# Side-chain changes in a minibinder against a DUF3304 protein

A loop phenylalanine was the landmark of this site on a DUF3304 domain-containing protein from the Telluria group. Around it lay a surface built mostly of loops, mixing prolines, tyrosines and leucines with charged residues.

Target sequence: MIDRELTNCRRRLLLMVSMLPILSSCEGAAMTVTLDVVFFNYLDRFIYDAYIDGKAGAVSAPYRKTGGASFSGVRLKLGPKTVTWRLDGPEGMPRNGEKVVAKNWLALADLAPDAEFLGVHIYPDETVELIPSRHYPVETEKGKAMAAGSLLGQLPTDLPG

Starting minibinder, 91 residues: MDLDRVIRDDERVITLYPDGDGDDPDYTAFTAVVRPADADPDEGARRVPSVALRLGDRVLLWGAPYGRTKEAVFPADDEDAFAAAVAEVTR

In silico complex, binder last:
């Protein structure tokens, strides 16, 4: 859902022209949208504290096929986004508790007017895909393929017992 | 794996709630809701995201109490082993 507050800001700017330091604050504001955010974890381990711009705080199971962490009504500015998460795993698994920042540059832009959801897709190579949609987000083909390969590598030779 | 059950050990009652569509028989995601056996319902409940991964005759179960994933391995099609594993990974 797109927030139209910027339209009203133009009227306020015209009324405040005599107060020049204020003009740049309205012109600098990115549009704010409200979306239901769904995290997809394509890693072979749990993640926690998954955030987009410091919002949500998701926990997501490995190989989530339907999305494991949904957050209603998340307000997001258009433009660059930061996605972070923390790695979890069985005791002794390397990097447990480590904060990861998405390696690739991310932005929300050019949203369709009827977008209601944002899929946040977290990949094993520490990259993220942001996919806005009208309907509930679905797994990506990349994510399904990467998850399938990782699952087969987990069993049976790597299991205790 | 039967998620329609209540698992009780000496200190806790554990109820299992399916996550997702259940469209993959080798991937069972659920939330374990754990409460003290002597507490009022929902009082002190803790939610433990969990996943069971079946490969052949074995199941790998992970439960993620906040801050740590625990794991158990047990024979497939053994519902008593499943219940014991859930109790272990949610501790």
């Amino acid at each position: 859902m797109i927030d139209r507050e910027l339209t009203n800001c133009r009227r306020r700017l015209l009324l405040m022209v005599s107060m020049l330091p204020i003009l740049s604050s309205c012109e600098g504001a990115a549009m704010t949208v409200t979306l239901d955010v769904v995290f997809f974890n394509y890693l072979d381990r749990f993640i926690y504290d998954a955030y987009i711009d410091g919002k949500a705080g998701a926990v997501s199971a490995p190989y989530r096929k339907t999305g494991g962490a949904s957050f209603s009504g998340v307000r997001l500015k258009l433009g660059p986004k930061t996605v972070t998460w923390r790695l979890d795993g069985p005791e002794g698994m390397p990097r447990n508790g480590e904060k990861v920042v998405a390696k690739n540059w991310l932005a929300l832009a050019d949203l369709a007017p009827d977008a209601e959801f944002l899929g946040v897709h977290i990949y094993p190579d520490e990259t993220v895909e942001l996919i806005p949609s009208r309907h509930y987000p679905v797994e990506t083909e990349k994510g399904k393929a990467m998850a399938a390969g990782s699952l087969l590598g987990q069993l049976p030779t790597d299991l205790p017992g | 794996m039967d998620l329609d059950r209540v698992i009780r050990d000496d200190e806790r009652v554990i109820t299992l709630y399916p996550d997702g569509d259940g469209d993959d028989p080798d991937y069972t995601a659920f939330t374990a809701v754990v409460r003290p056996a002597d507490a009022d319902p929902d009082e002190g409940a803790r939610r433990v995201p969990s996943v069971a991964l079946r490969l052949g005759d074995r199941v790998l179960l992970w439960g993620a109490p906040y801050g740590r994933t625990k794991e158990a391995v047990f024979p497939a099609d053994d519902e008593d082993a499943f219940a014991a594993a859930v109790a272990e990974v949610t501790r």

Every structure and outcome here came from a computational prediction, with nothing measured at the bench.

The starting binder met that phenylalanine, target Phe46, with Pro49 and Val51 from strand 4 and Trp62 and Ala64 from strand 5. Each mutant was made from, and compared with, the best design at that point, called the parent.

## 1. R68V

Binder Arg68, in strand 6, only grazed target Asp88, Gly89 and Glu91. With R68V in place, the binder was predicted to underperform the parent, and the change was dropped. The mutant could not be placed reliably on the target. A long, positive side chain probably suited this acidic loop better than a short, neutral one.

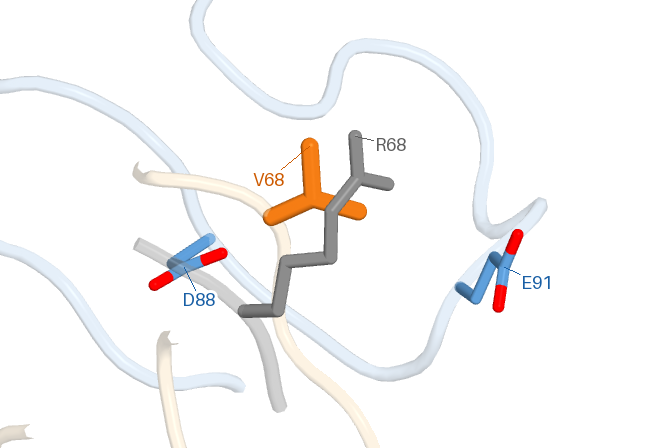
R68V beside target Asp88 and Glu91, with the old side chain gray, the new one orange and target residues blue. Throughout, dashed lines are the polar contacts of just the one model drawn; a bond that most other predictions lack is treated as absent in the text.

## 2. L53K

Binder Leu53, in strand 4, rested against target Tyr63. Predicted affinity for L53K was compromised, so leucine stayed. No trustworthy arrangement of the complex emerged. Lysine likely paid a price for bringing a charge, which prefers water, onto a hydrophobic patch.

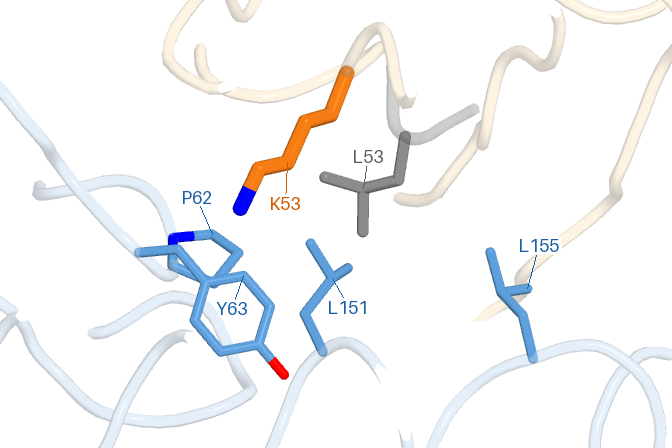
L53K laid onto the parent's pose, with target Pro62, Tyr63, Leu151 and Leu155.

## 3. S50Y

Binder Ser50, also in strand 4, made only glancing contact with target Phe46. The model said S50Y weakened the interface, and the parent was retained. The mutant's placement was uncertain, so no contact explained the loss. A bulky ring may have disturbed the flanking binder residues, Pro49 and Val51, which both leaned on that phenylalanine.

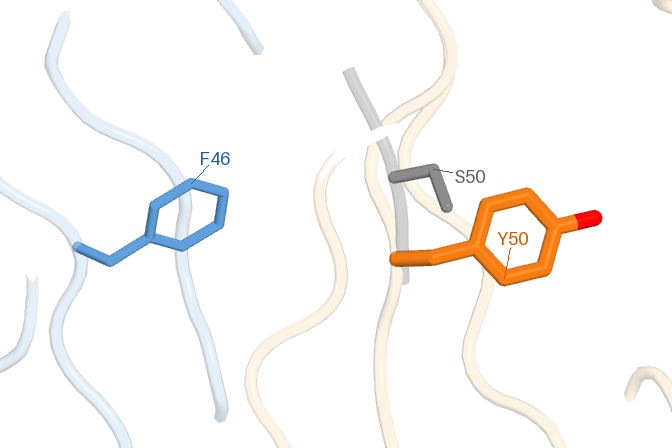
S50Y near target Phe46.

## 4. A64S

Binder Ala64, in strand 5, sat against target Phe46. With A64S made, recognition of the target was expected to improve, and this mutant became the parent. Ser64 kept the Phe46 contact and added a hydrogen bond to target Asp88. Serine was apparently small enough to fit beside the ring while offering a hydroxyl to the nearby carboxylate.

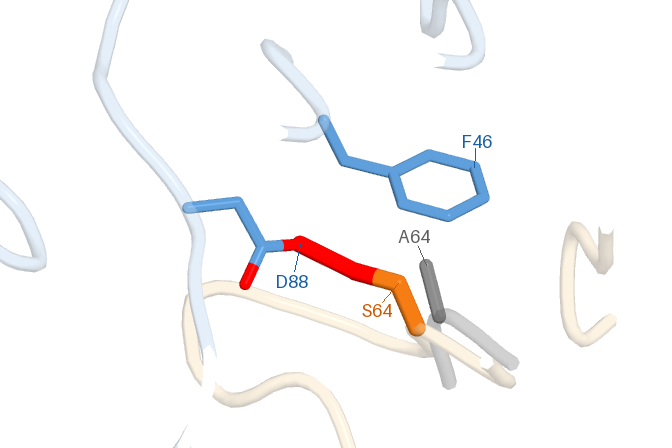
A64S with target Phe46 and Asp88.

## 5. D19N

Binder Asp19 lay in a loop and just brushed target Arg64. Carrying D19N, the binder fell far behind the parent in the prediction, so aspartate was kept. There was no dependable model of the bound mutant, and so faint a contact did not explain so large a loss. Asparagine preserves size but removes charge, so longer-range attraction or the loop's own shape may have mattered.

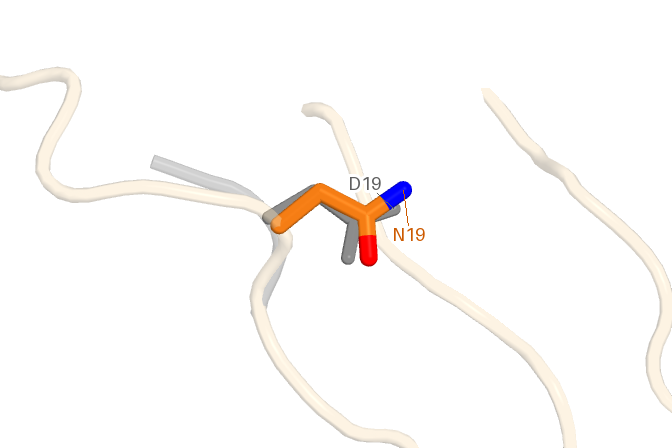
D19N laid onto the parent's pose, with no target residue close enough to draw.

## 6. T69M

Binder Thr69, in strand 6, hydrogen-bonded to target Asp88 and the Gly89 backbone through both its side chain and its backbone, and nestled against Gly89 and Pro90. Computed affinity for T69M was severely compromised, and the parent stood. The model found no convincing way to seat the mutant. Methionine lacks the hydroxyl and was probably too long for such a close approach between backbones.

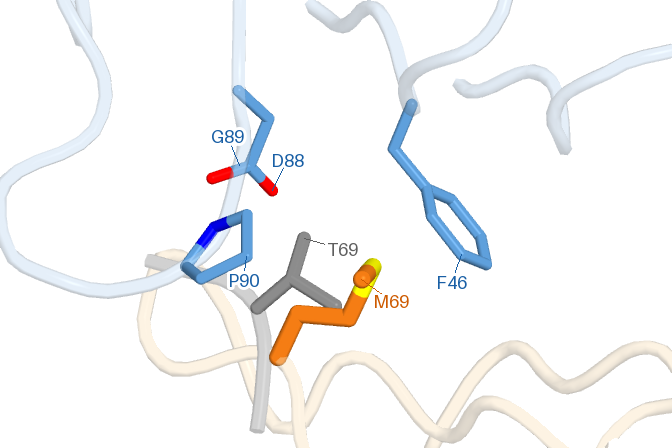
T69M among target Phe46, Asp88, Gly89 and Pro90.

## 7. T69D

This change put aspartate in place of the same binder threonine, the partner of target Asp88, Gly89 and Pro90. According to the model, T69D greatly weakened the interface, and it was discarded. The binding geometry was again unresolved. Polarity alone seemed insufficient: a charged aspartate side chain cannot donate a hydrogen bond as threonine does, and it would likely repel target Asp88.

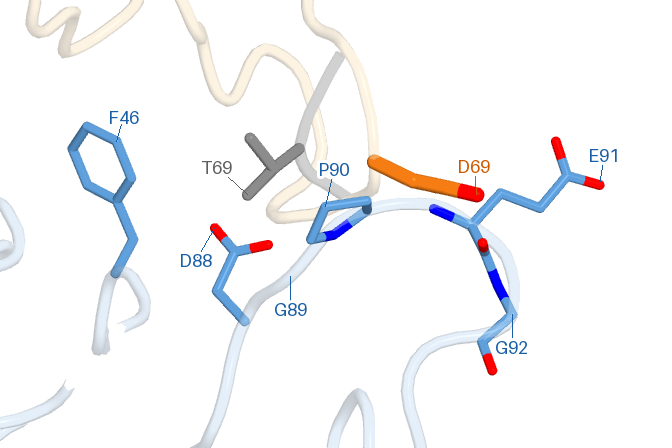
T69D laid onto the parent's pose, with target Phe46 and the stretch from Asp88 to Gly92.

## 8. L53F

Binder Leu53, still against target Tyr63, was exchanged for phenylalanine. Recognition was predicted to improve greatly with L53F, which joined A64S in the new parent. Phe53 reached target Pro62 and Leu155 as well as Tyr63. Elsewhere, binder Tyr66 picked up packing and a hydrogen bond with target Asp49. The broad, nonpolar ring probably covered the hydrophobic patch more fully than leucine, a reading that also fitted the loss with lysine.

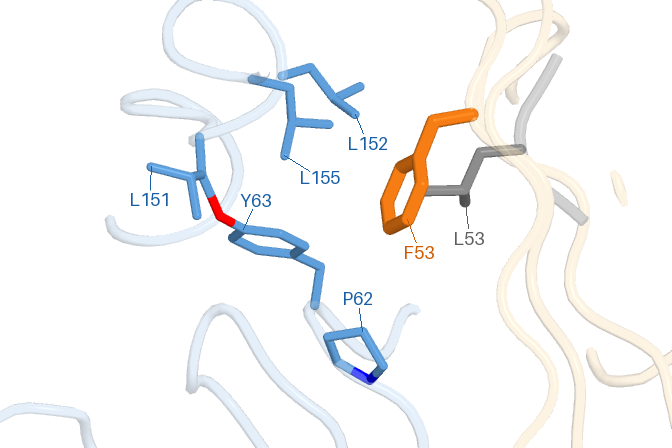
L53F with target Pro62, Tyr63, Leu151, Leu152 and Leu155.

## 9. L55Y/R58N/W62I/V73I

These changes spanned binder strands 4 to 6. Leu55, Arg58 and Val73 all touched target Leu159, with Leu55 also meeting target Leu155 and Val73 meeting target Pro160. Binder Trp62 lay against target Phe46, Pro62 and Pro90.

With all four in place, the modelled binder performed far worse than the parent, and none was kept. Its position on the target was too uncertain to assign contacts. Losing the large tryptophan ring was a plausible cause, but the blame could not be divided among the changes.

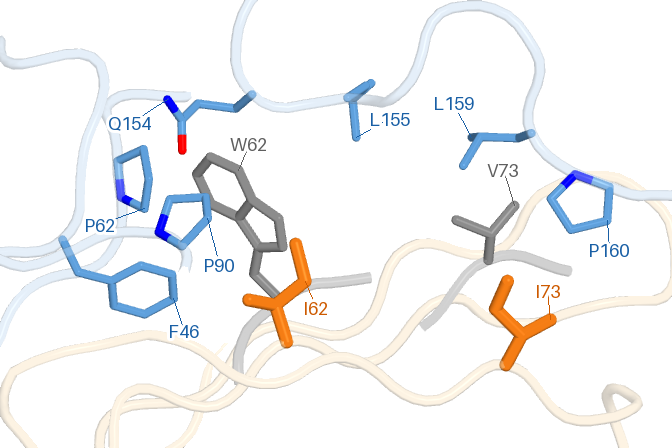
W62I and V73I with target Phe46, Pro62, Pro90, Gln154, Leu155, Leu159 and Pro160.

## 10. W62Q

Here binder Trp62, which bridged target Phe46, Pro62 and Pro90, was changed alone. Predicted affinity for W62Q dropped sharply, so tryptophan remained. Gln62 only skimmed Phe46 and Pro62. Binder Phe53 also lost target Leu155, while binder Tyr66 lost its contact with target Tyr48 and its hydrogen bond to Asp49. Flat aromatic faces pair well with proline and phenylalanine rings, and a flexible amide presumably could not span these separate loops.

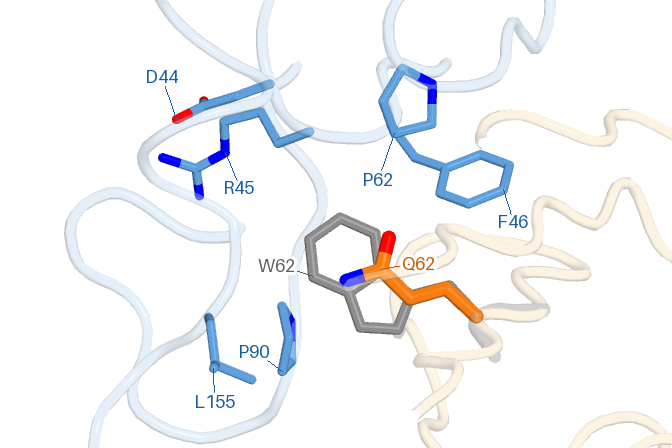
W62Q with target Asp44, Arg45, Phe46, Pro62, Pro90 and Leu155.

## 11. G63A/S64A/P65H/Y66P

This mutant rewrote the end of binder strand 5 and the start of the next loop. Gly63 and Pro65 had no consistent target partners. Ser64 touched target Phe46 and hydrogen-bonded to Asp88, while Tyr66 lay against target Tyr48 and Asp49 and hydrogen-bonded to the latter. The model said the set strengthened the interface, and it became the parent, undoing A64S.

Binder Ala63 still had no regular partner, Ala64 kept target Phe46, and Pro66 kept target Tyr48. The binder backbone now hydrogen-bonded to target Asp88 from His65, and to Tyr48 and Asp88 from Gly67. Binder Arg68 gained a salt bridge with target Glu91, although Thr69 gave up its backbone bond to Asp88. Moving the proline may have reshaped the turn so that backbone groups took over the serine's job, but no single change could be credited.

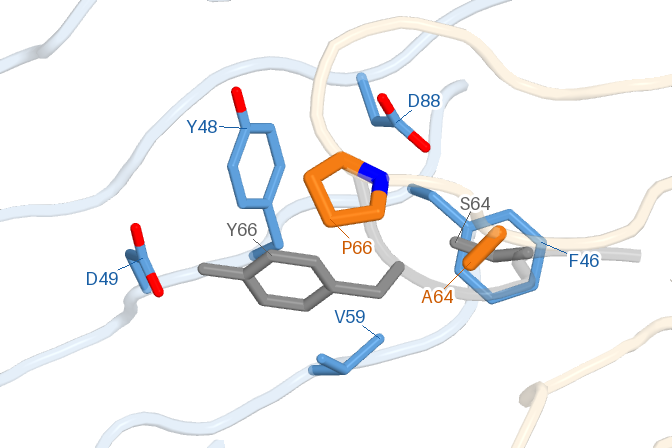
Y66P and S64A with target Phe46, Tyr48, Asp49, Val59 and Asp88.

## 12. F53M/G67V/T69Y/E71F

In this parent, binder Phe53 contacted target Tyr63, Leu151 and Leu155, and the Gly67 backbone bonded to target Tyr48 and Asp88. Binder Thr69 held target Asp88, Gly89 and Pro90, and Glu71 leaned on that same proline. With these changes made, recognition was expected to deteriorate badly, and the set was rejected.

The binder shifted. Its Met53 and Phe71 found no lasting contacts, Val67 only brushed target Pro90 and Glu91, and Tyr69 moved onto target Phe46 and Pro62. Binder Tyr27, Pro49 and Val51 lost contacts too. Bulk at positions 67 and 69 may have broken the close hydrogen bonding, though neither change was tested alone.

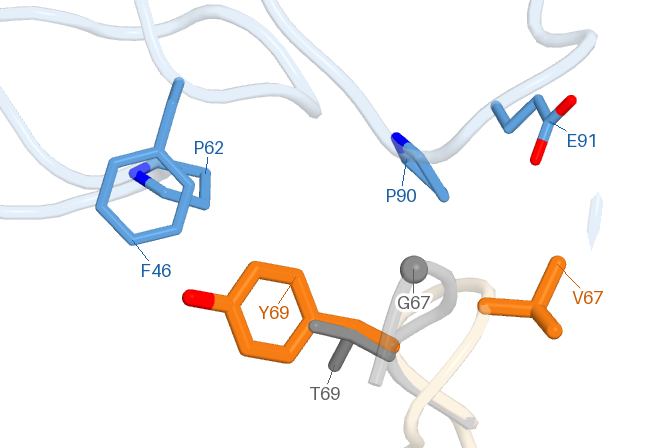
T69Y and G67V, with the parent laid onto the new pose, beside target Phe46, Pro62, Pro90 and Glu91.

## 13. E71T

Binder Glu71, in strand 6, lay alongside target Pro90. With E71T in place, the binder was predicted to trail the parent, which was kept. Thr71 still touched Pro90, but binder Gly67 lost its hydrogen bond to target Tyr48. Binder Thr69 traded its side-chain bond to target Asp88 for a backbone one and gained contact with Phe46. The cost seemed to lie in this rearrangement of neighbors.

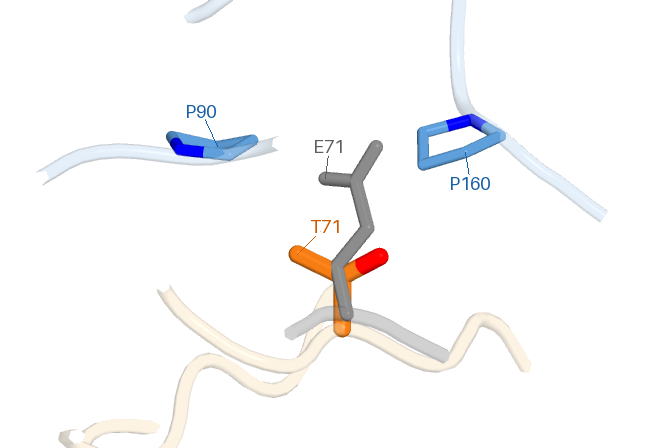
E71T with target Pro90 and Pro160.

## 14. E71I

Isoleucine next replaced the same binder glutamate beside target Pro90. Modelled affinity for E71I was heavily compromised, and glutamate stayed. Ile71 retained Pro90, while binder Val51, Phe53 and Trp62 gained target Ala61, Pro62 and Arg45, respectively. However, binder Phe53 lost target Leu155, and binder Leu55 and Arg58 lost target Leu159. Threonine and isoleucine are both uncharged and branched near the backbone, and either trait may have altered how the sheet sat.

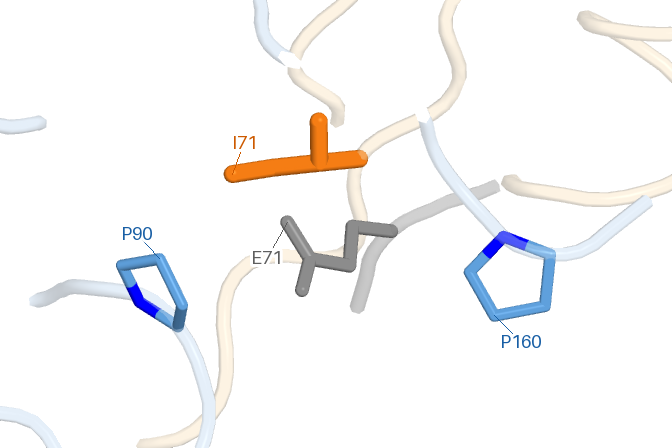
E71I with target Pro90 and Pro160.

## 15. D24A

Binder Asp24, in a loop, had formed a salt bridge with target Lys65 in the starting design but had no persistent contact in this parent. The model said D24A left the interface about as strong, and the change was not carried forward. Ala24 had no steady partner either, suggesting that this position contributed little here.

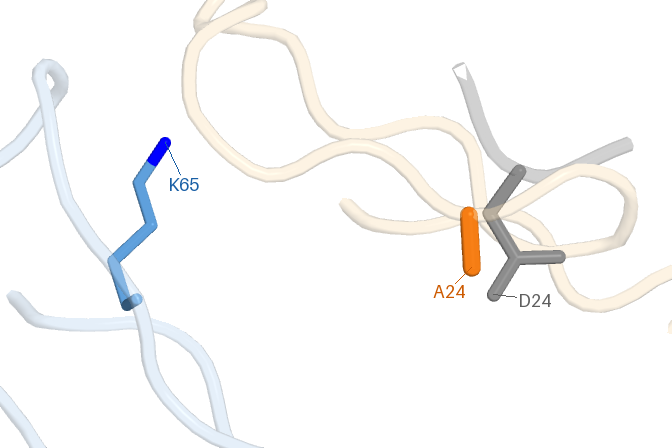
D24A with target Lys65.

## 16. L55F

Binder Leu55, in strand 4, touched target Leu155 and Leu159. With L55F made, recognition was predicted to continue roughly unaltered, so the parent was retained. Phe55 met target Leu155 and Pro156, while binder Phe53 lost Leu155. The larger ring appeared to redistribute hydrophobic contact without a net gain.

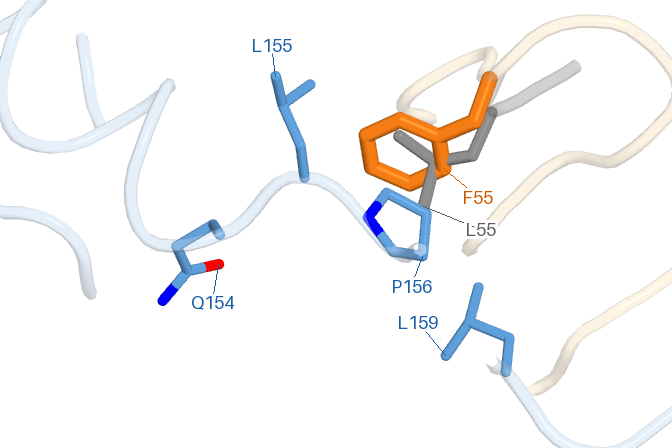
L55F with target Gln154, Leu155, Pro156 and Leu159.

## What this target wants from a binder

The best design was mutant 11, which differed from the start by L53F/G63A/P65H/Y66P. It was predicted to be far better than the start, and its interface was modelled with confidence.

Final sequence: MDLDRVIRDDERVITLYPDGDGDDPDYTAFTAVVRPADADPDEGARRVPSVAFRLGDRVLLWAAHPGRTKEAVFPADDEDAFAAAVAEVTR

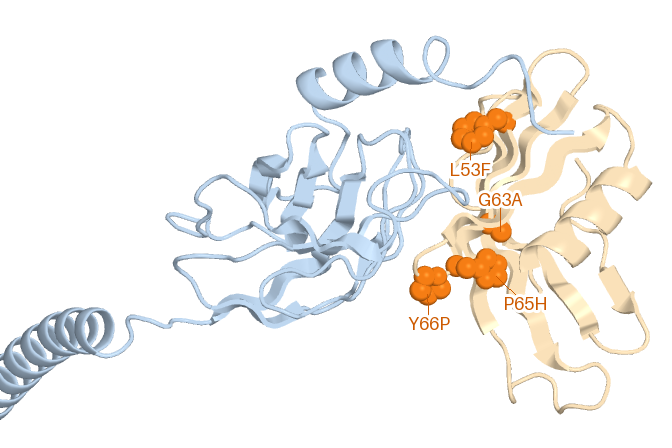
The final complex, with the target pale blue, the binder pale orange and side chains that differ from the start as orange spheres.

The predictions favored a hydrophobic sheet face carrying two aromatics: binder Trp62 across target Phe46, Pro62 and Pro90, and binder Phe53 against target Tyr63, Leu151 and Leu155. Binder Pro49, Val51, Leu55 and Val73 extended that face, and position 55 accepted leucine or phenylalanine.

At the target loop from Asp88 to Glu91, they favored close hydrogen bonding and complementary charge. On the binder, that meant threonine at 69, arginine at 68, a small residue at 64, and a turn presenting the backbone of positions 65 and 67. They also favored keeping binder Glu71 and Asp19, for less clear reasons, whereas Asp24 was dispensable in the final design.

The changes to avoid, by these predictions, were lysine at 53, tyrosine at 50, loss of the ring at 62, valine at 68, a long or acidic side chain at 69, and threonine or isoleucine at 71.